# Mutating a minibinder against 8-oxo-dGTP diphosphatase

A surface that mixes glutamates with hydrophobic side chains poses a chemical problem: covering it displaces water from both, but the charged groups need new partners in return. Our target, 8-oxo-dGTP diphosphatase from Paenibacillus cremeus, offers such a site. All structures and binding effects here come from computation, not measurement.

Target sequence: MILGSDKMQLVVGAVIYNSDTDRFLCGKRYKYNKWEFIGGKVEEDETPEEALRREVIEEIGCEVKVGDMVKDVQHDNIRLLTYMCDIELGKPVLYEHEALAWIKRDELWMYDFLEADIPTVRELMEWV

Starting 94-residue binder: RTIYERVIETSRNPELRRLARKFLGILIESKAAFERRLRRIAEYKAAFAARGLTNDDPGLIPVGSPAEDAAIYRARLRSLESRFRARYRAILAQ

A model of the two together, with the target as the first chain:
Amino acid sequence: MILGSDKMQLVVGAVIYNSDTDRFLCGKRYKYNKWEFIGGKVEEDETPEEALRREVIEEIGCEVKVGDMVKDVQHDNIRLLTYMCDIELGKPVLYEHEALAWIKRDELWMYDFLEADIPTVRELMEWV
Amino acid sequence: RTIYERVIETSRNPELRRLARKFLGILIESKAAFERRLRRIAEYKAAFAARGLTNDDPGLIPVGSPAEDAAIYRARLRSLESRFRARYRAILAQ
């Protein structure tokens, strides 16, 4: 039996964490009026980790160290893989997004995230 | 003279030439978009402030300077070239 997962769009999201402040970097897109983790589609011939590093550079100008997976989410026709990340080089720049913010863990609930990102947000809030 | 232009001019492989034309198009649009952003930086700063998103909010990242924007633009160009080289090698390995 051919499963519908063969047509799923693979997407990655970078959970960029600052352990000194217990904050996560998130961006808001004007088009959706909703918050998201930095990321995008996994292109042909790249791994999820490679796509994650590329998307972070392209959207905020940073190089990240990719850590553990946070969630593997299926929502509509996408499969979203989110990973813990630390910035290794660069400072985030508001370039592509309407807004970028370092959001405290215990304040994540105040932000209107894209539905696909919500399972990741809930996981982060349940950490300790 | 970009790597894409060089491949277009010298390769006898039509698939490599098509790849190079695709990536050259992306490069040209990226440059145009960057130049449009530089011209509108004051508009972006005003819009950011009008929405109440100011440097006074300790979690918010402010609109970057032209130098910071240029650094991102250069990083995008490096990422594009890296992807091109990976696709180029994959085609040759067929």

Each mutant carries replacements in the binder and is compared with the working design, the best one so far.

## 1. R51M

Q: Is R51M expected to increase the binder's affinity for the target?

A: No, a decrease is expected. Arg51, in binder helix 2, only grazes target Glu98, yet the mutant has no reliable docked position. So faint a contact does not explain the loss.

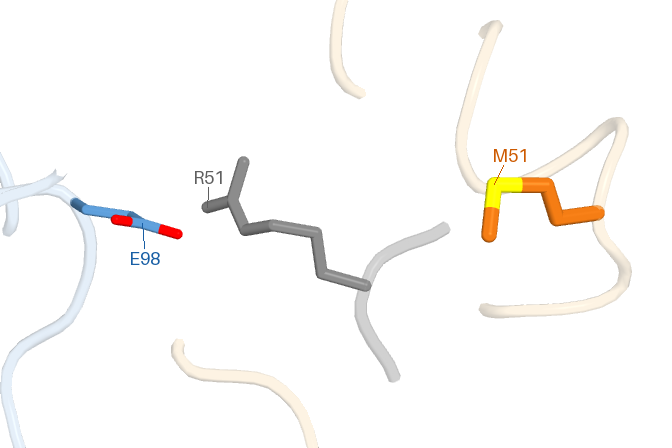
R51M overlaid on the earlier pose near target Glu98, with the old side chain gray, the new one orange and the target blue. Only one of the repeated predictions is pictured each time, with dashes for its possible hydrogen bonds; some don't hold up in repeat predictions, and the text doesn't count them.

## 2. F48D, I61M, R76Q

Q: Will F48D, I61M and R76Q let the binder engage the target more strongly?

A: No, less strongly, the prediction says. In the binder, Phe48 brushes target Leu94, the loop residue Ile61 rests against target Leu25, Pro92 and Leu100, and Arg76 in helix 3 forms a salt bridge with target Glu96. The mutant docks uncertainly, and any of the replacements could be responsible.

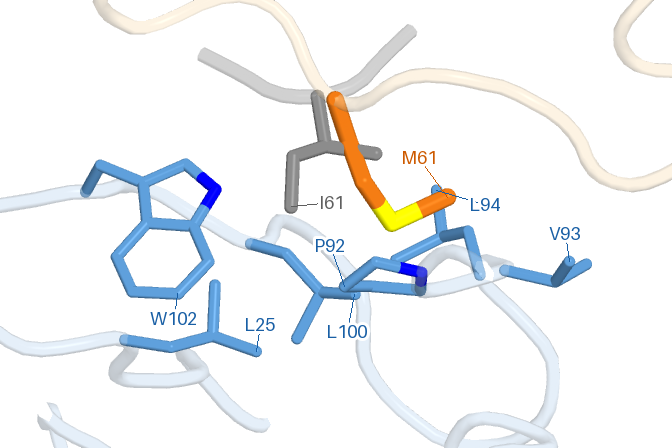
I61M with target residues including Leu25, Pro92 and Leu100.

## 3. R1M, I26R, A33K

Q: Is the interaction likely to be reinforced by R1M, I26R and A33K?

A: Yes, likely reinforced, and this becomes the working design. None of the original residues touches the target consistently, nor does Met1. On binder helix 2, however, Arg26 now pairs with target Glu43, while Lys33 lies against target Tyr95 and pairs with Glu96. Long cationic side chains plausibly suit these acidic loops, though the credit cannot be divided.

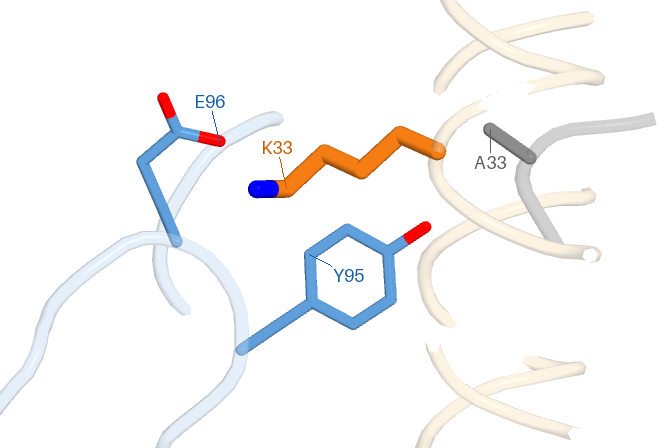
A33K with target Tyr95 and Glu96.

## 4. P62M

Q: What binding outcome is predicted for P62M?

A: Impaired binding. Pro62, in the binder's loop, makes only glancing contact with target Leu94, and the mutant cannot be placed with confidence. Proline restricts the backbone, so it may help hold the loop in shape.

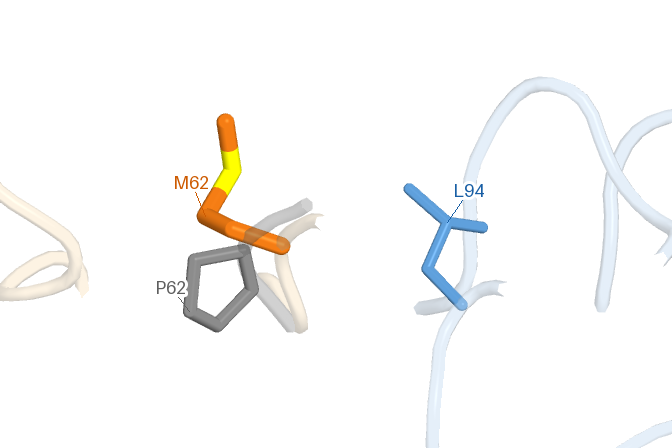
P62M beside target Leu94.

## 5. I72Q

Q: Is I72Q expected to raise affinity?

A: No, a large decrease is expected. Ile72 on binder helix 3 nestles against target Ile60, Gly61, Val93 and Tyr95. With glutamine, no dependable pose emerges, probably because a polar amide is costly to bury in this largely nonpolar patch.

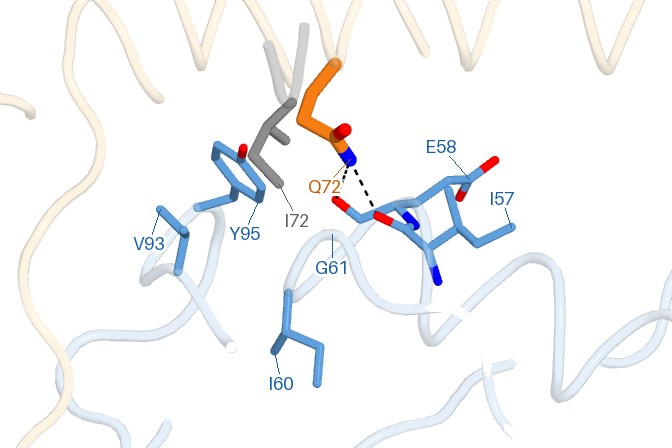
I72Q among target Ile60, Gly61, Val93 and Tyr95.

## 6. R83I

Q: Will R83I give a stronger hold on the target?

A: No, a weaker one is predicted. Arg83 on binder helix 3 forms salt bridges with target Glu43 and Glu58, despite the like charge of target Arg54 nearby. Isoleucine makes no lasting contact, and binder Arg76 trades target Glu96 for Glu58. The lost attraction apparently outweighs any relief from repulsion.

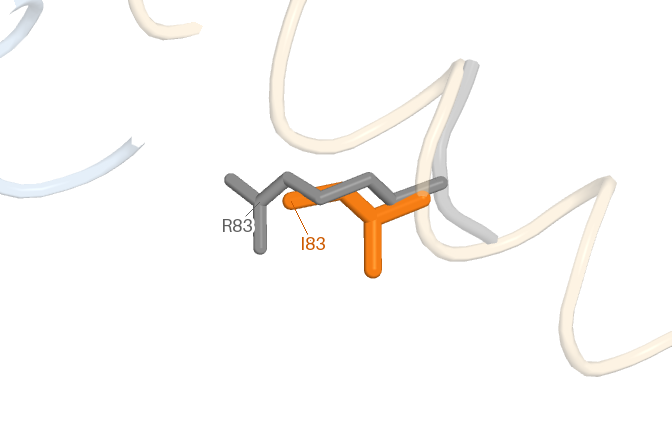
R83I with the old binder overlaid on the new pose and no target residue in range.

## 7. K33Y, R37M, R83D

Q: Are K33Y, R37M and R83D likely to reinforce the interaction?

A: No, it is likely undermined severely, with no convincing pose. Binder Lys33 had paired with target Glu96, and binder Arg37 had hydrogen-bonded to the backbone of target Leu94 and Tyr95. All three positive charges go, and Asp83 would bring a negative one toward target Glu43 and Glu58, suggesting an electrostatic mismatch.

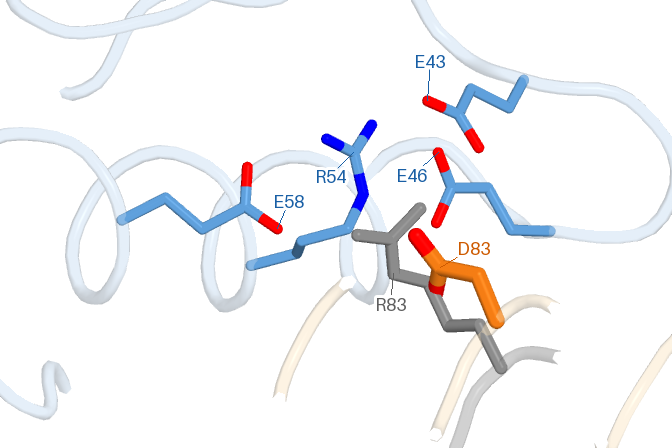
R83D overlaid on the earlier pose near target Glu43, Glu46, Arg54 and Glu58.

## 8. R37V

Q: How is binding predicted to respond to R37V?

A: It is impaired, and the pose becomes uncertain. Arg37 reaches from binder helix 2 to lie against target Tyr95 and bond with the backbone there. Valine is short and has no side-chain hydrogen-bond donor, so it presumably cannot do the same job.

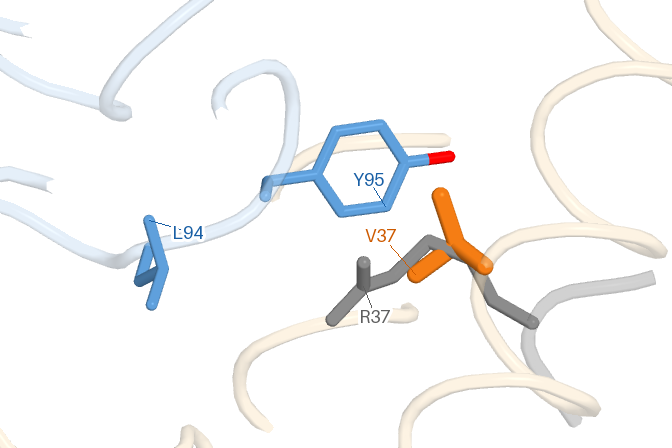
R37V overlaid on the earlier pose beside target Leu94 and Tyr95.

## 9. L60Q, R76W, R83L

Q: Should we expect higher affinity from L60Q, R76W and R83L?

A: No, a steep drop is expected, and docking is unresolved. Binder Leu60 had touched target Ala101, while binder Arg76 and Arg83 had paired with target glutamates. Tryptophan and leucine cannot form those salt bridges, though the polar Gln60 may also contribute.

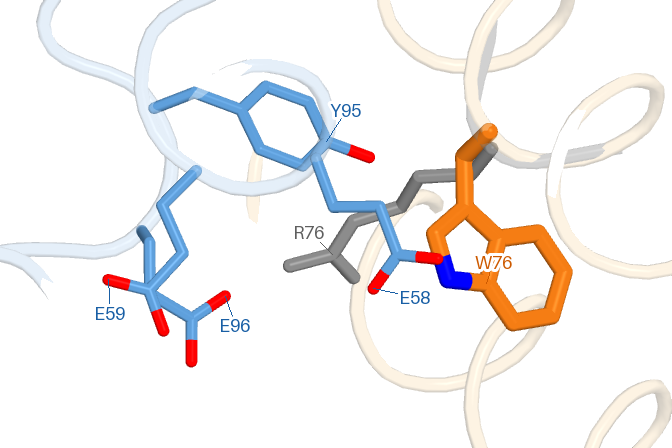
R76W overlaid on the earlier pose near target Glu58, Glu59, Tyr95 and Glu96.

## 10. Y44I

Q: Will Y44I let the binder engage more strongly?

A: Yes, much more strongly in the model, so we carry it forward. Tyr44 on binder helix 2 has no consistent contact, whereas Ile44 meets target Leu94, a natural aliphatic partner. The binder also shifts: its Arg36 gains a salt bridge to target Glu96 as its Lys33 loses one. The benefit may come from this repositioning as well as the new packing.

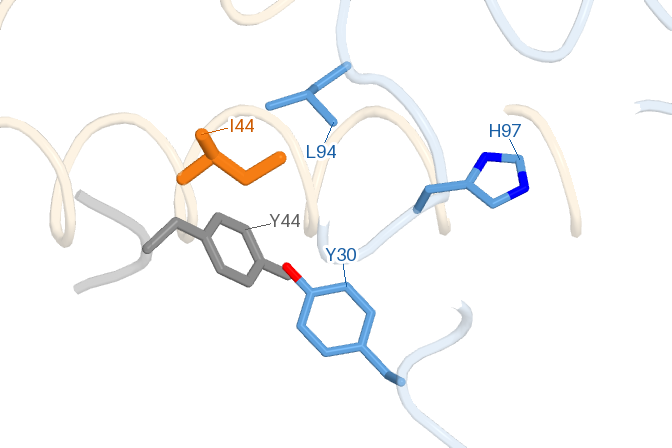
Y44I with target Tyr30, Leu94 and His97.

## 11. D69L

Q: Is D69L likely to reinforce the interaction?

A: Yes, likely by a wide margin, and Leu69 joins the working design. Both side chains lie against target Tyr95 from binder helix 3, but leucine probably covers the ring without the cost of drawing a carboxylate out of water. Binder Arg37 also gains a salt bridge to target Glu59.

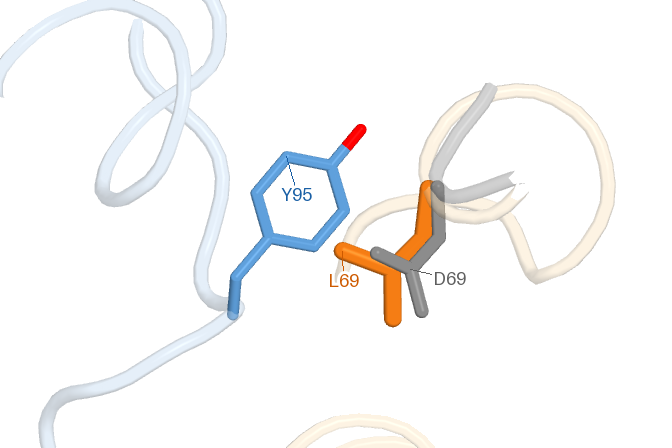
D69L beside target Tyr95.

## 12. S65P

Q: What is the predicted effect of S65P on binding?

A: Essentially unchanged binding, so Ser65 stays. Serine and proline both just skim target Tyr95 from the binder's loop. Binder Ile72 loses its packing on that ring, with no evident net cost.

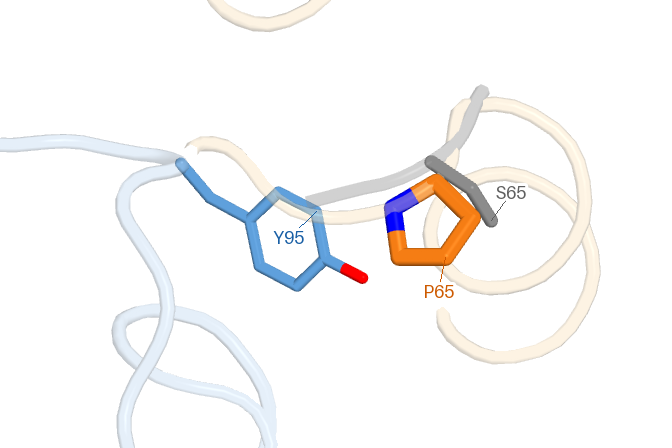
S65P near target Tyr95.

## 13. P62I, R76H, R83F

Q: Are P62I, R76H and R83F expected to increase affinity?

A: No, a large decrease is expected, with no trustworthy pose. By now, binder Pro62 shares a backbone hydrogen bond with target Leu94. Binder Arg76 pairs with target Glu43 and Glu58, and binder Arg83 with target Glu43, Asp45 and Glu46. Phenylalanine and mostly neutral histidine seem poor partners for this acidic cluster, although the loop replacement may matter too.

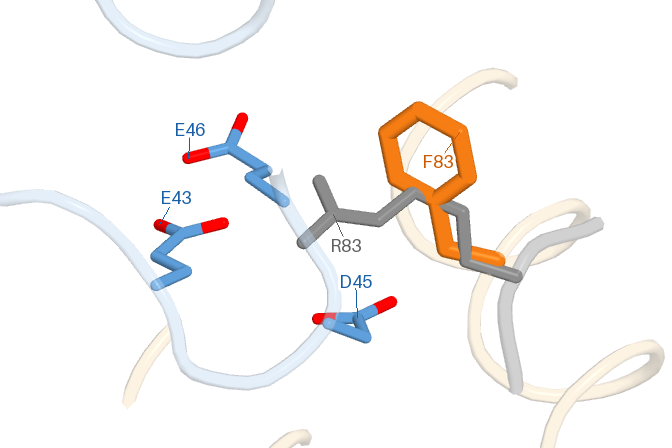
R83F overlaid on the earlier pose near target Glu43, Asp45 and Glu46.

## 14. R37Y, P62R, S65G

Q: Will R37Y, P62R and S65G tighten the binder's grip?

A: No, it is predicted to loosen. Binder Tyr37 keeps the packing on target Tyr95 and hydrogen-bonds to Glu96, but the salt bridges to Glu59 and Glu96 are gone. In the binder's loop, Arg62 adds bonds to the backbone of target Lys91 and Pro92, while Gly65 loses touch and Gly64 releases target Leu94. The new contacts apparently fail to repay the losses.

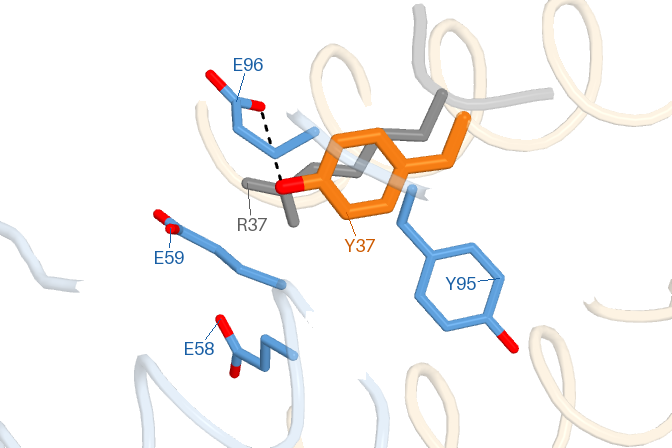
R37Y with target Glu58, Glu59, Tyr95 and Glu96.

## 15. I41E

Q: Is the interaction likely to be reinforced by I41E?

A: No, it is likely undermined badly. Ile41 on binder helix 2 presses against target Tyr95, whereas glutamate makes no stable contact. The binder shifts, and its Arg26 and Arg36 lose salt bridges to target Asp45 and Glu96, respectively. A carboxylate is probably ill suited to covering the ring.

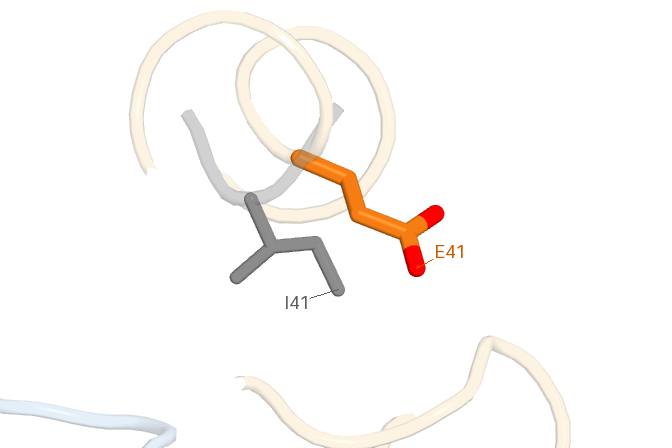
I41E with the old binder overlaid on the new pose and no target residue in range.

## 16. P62M, E68N, I72N

Q: What outcome is predicted for P62M, E68N and I72N?

A: Impaired binding. Binder Met62 preserves the backbone bond to target Leu94, and binder position 68 remains peripheral. The clearest change is at binder position 72, where isoleucine packs against target Ile57, Glu58 and Tyr95 but asparagine hardly reaches. That echoes I72Q, without isolating the cause.

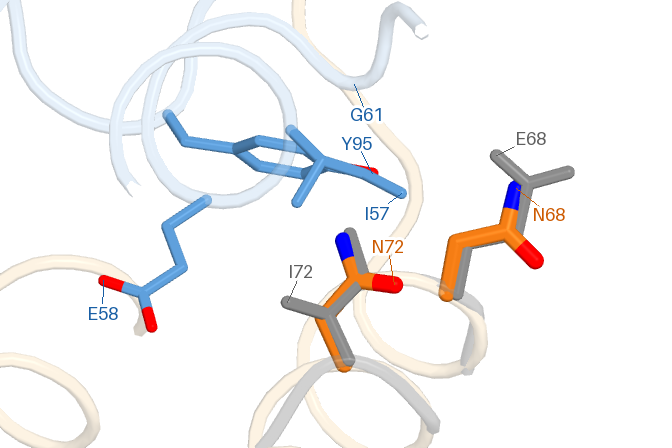
I72N and E68N with target Ile57, Glu58, Gly61 and Tyr95.

## 17. K22I, R26Y, E68A

Q: Are K22I, R26Y and E68A expected to raise affinity?

A: No, little change is expected, and the working design stands. Binder Ile22 gives up a salt bridge to target Glu44, and binder Tyr26 gives up those to target Glu43 and Asp45. However, the tyrosine lies against target Glu43 and Glu44 and bonds to the latter's backbone, perhaps compensating. Binder Ala68 remains at the margin.

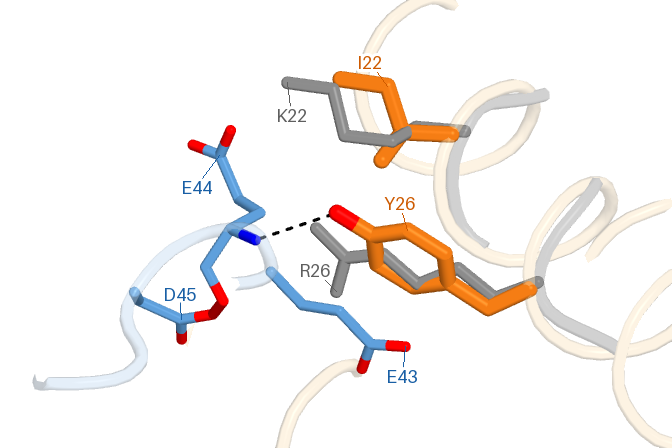
R26Y and K22I with target Glu43, Glu44 and Asp45.

## What this target wants

The best design is mutant 11, which combines R1M, I26R, A33K, Y44I and D69L. It has a confidently modelled interface and is predicted to bind far better than the start.

Final sequence: MTIYERVIETSRNPELRRLARKFLGRLIESKAKFERRLRRIAEIKAAFAARGLTNDDPGLIPVGSPAELAAIYRARLRSLESRFRARYRAILAQ

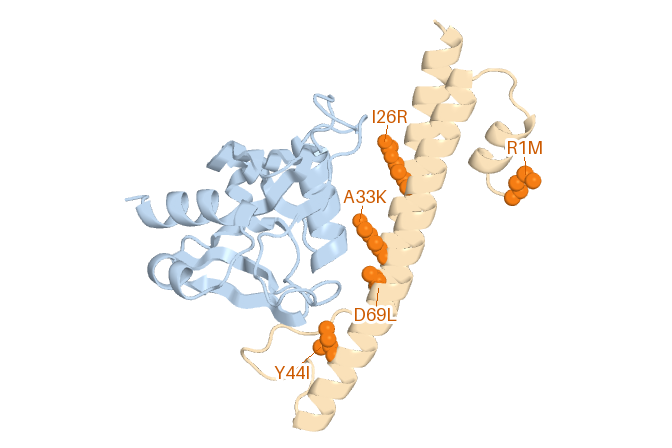
The final complex, with the target pale blue, the binder pale orange and side chains that differ from the start as orange spheres.

The predictions favor aliphatic side chains around target Leu94 and Tyr95, supplied by binder Ile41, Ile44, Leu69 and Ile72. Beside them, the binder's loop rests Ile61 on target Val93 and Leu100, and bonds to the Leu94 backbone through Pro62 and Gly64.

Around that core, they favor positive charge. Binder Arg36, Arg37 and Arg40 meet target Glu96, while binder Arg76 and Arg83 serve the acidic cluster around target Glu43. Binder positions 22, 26, 65 and 68 appear more tolerant.

The predictions argue against acidic or amide side chains in the nonpolar core, and against replacing binder Pro62, Arg51 or the arginines at 37 and 83. Binder Arg76 also looks worth keeping, though it is only ever replaced alongside other residues.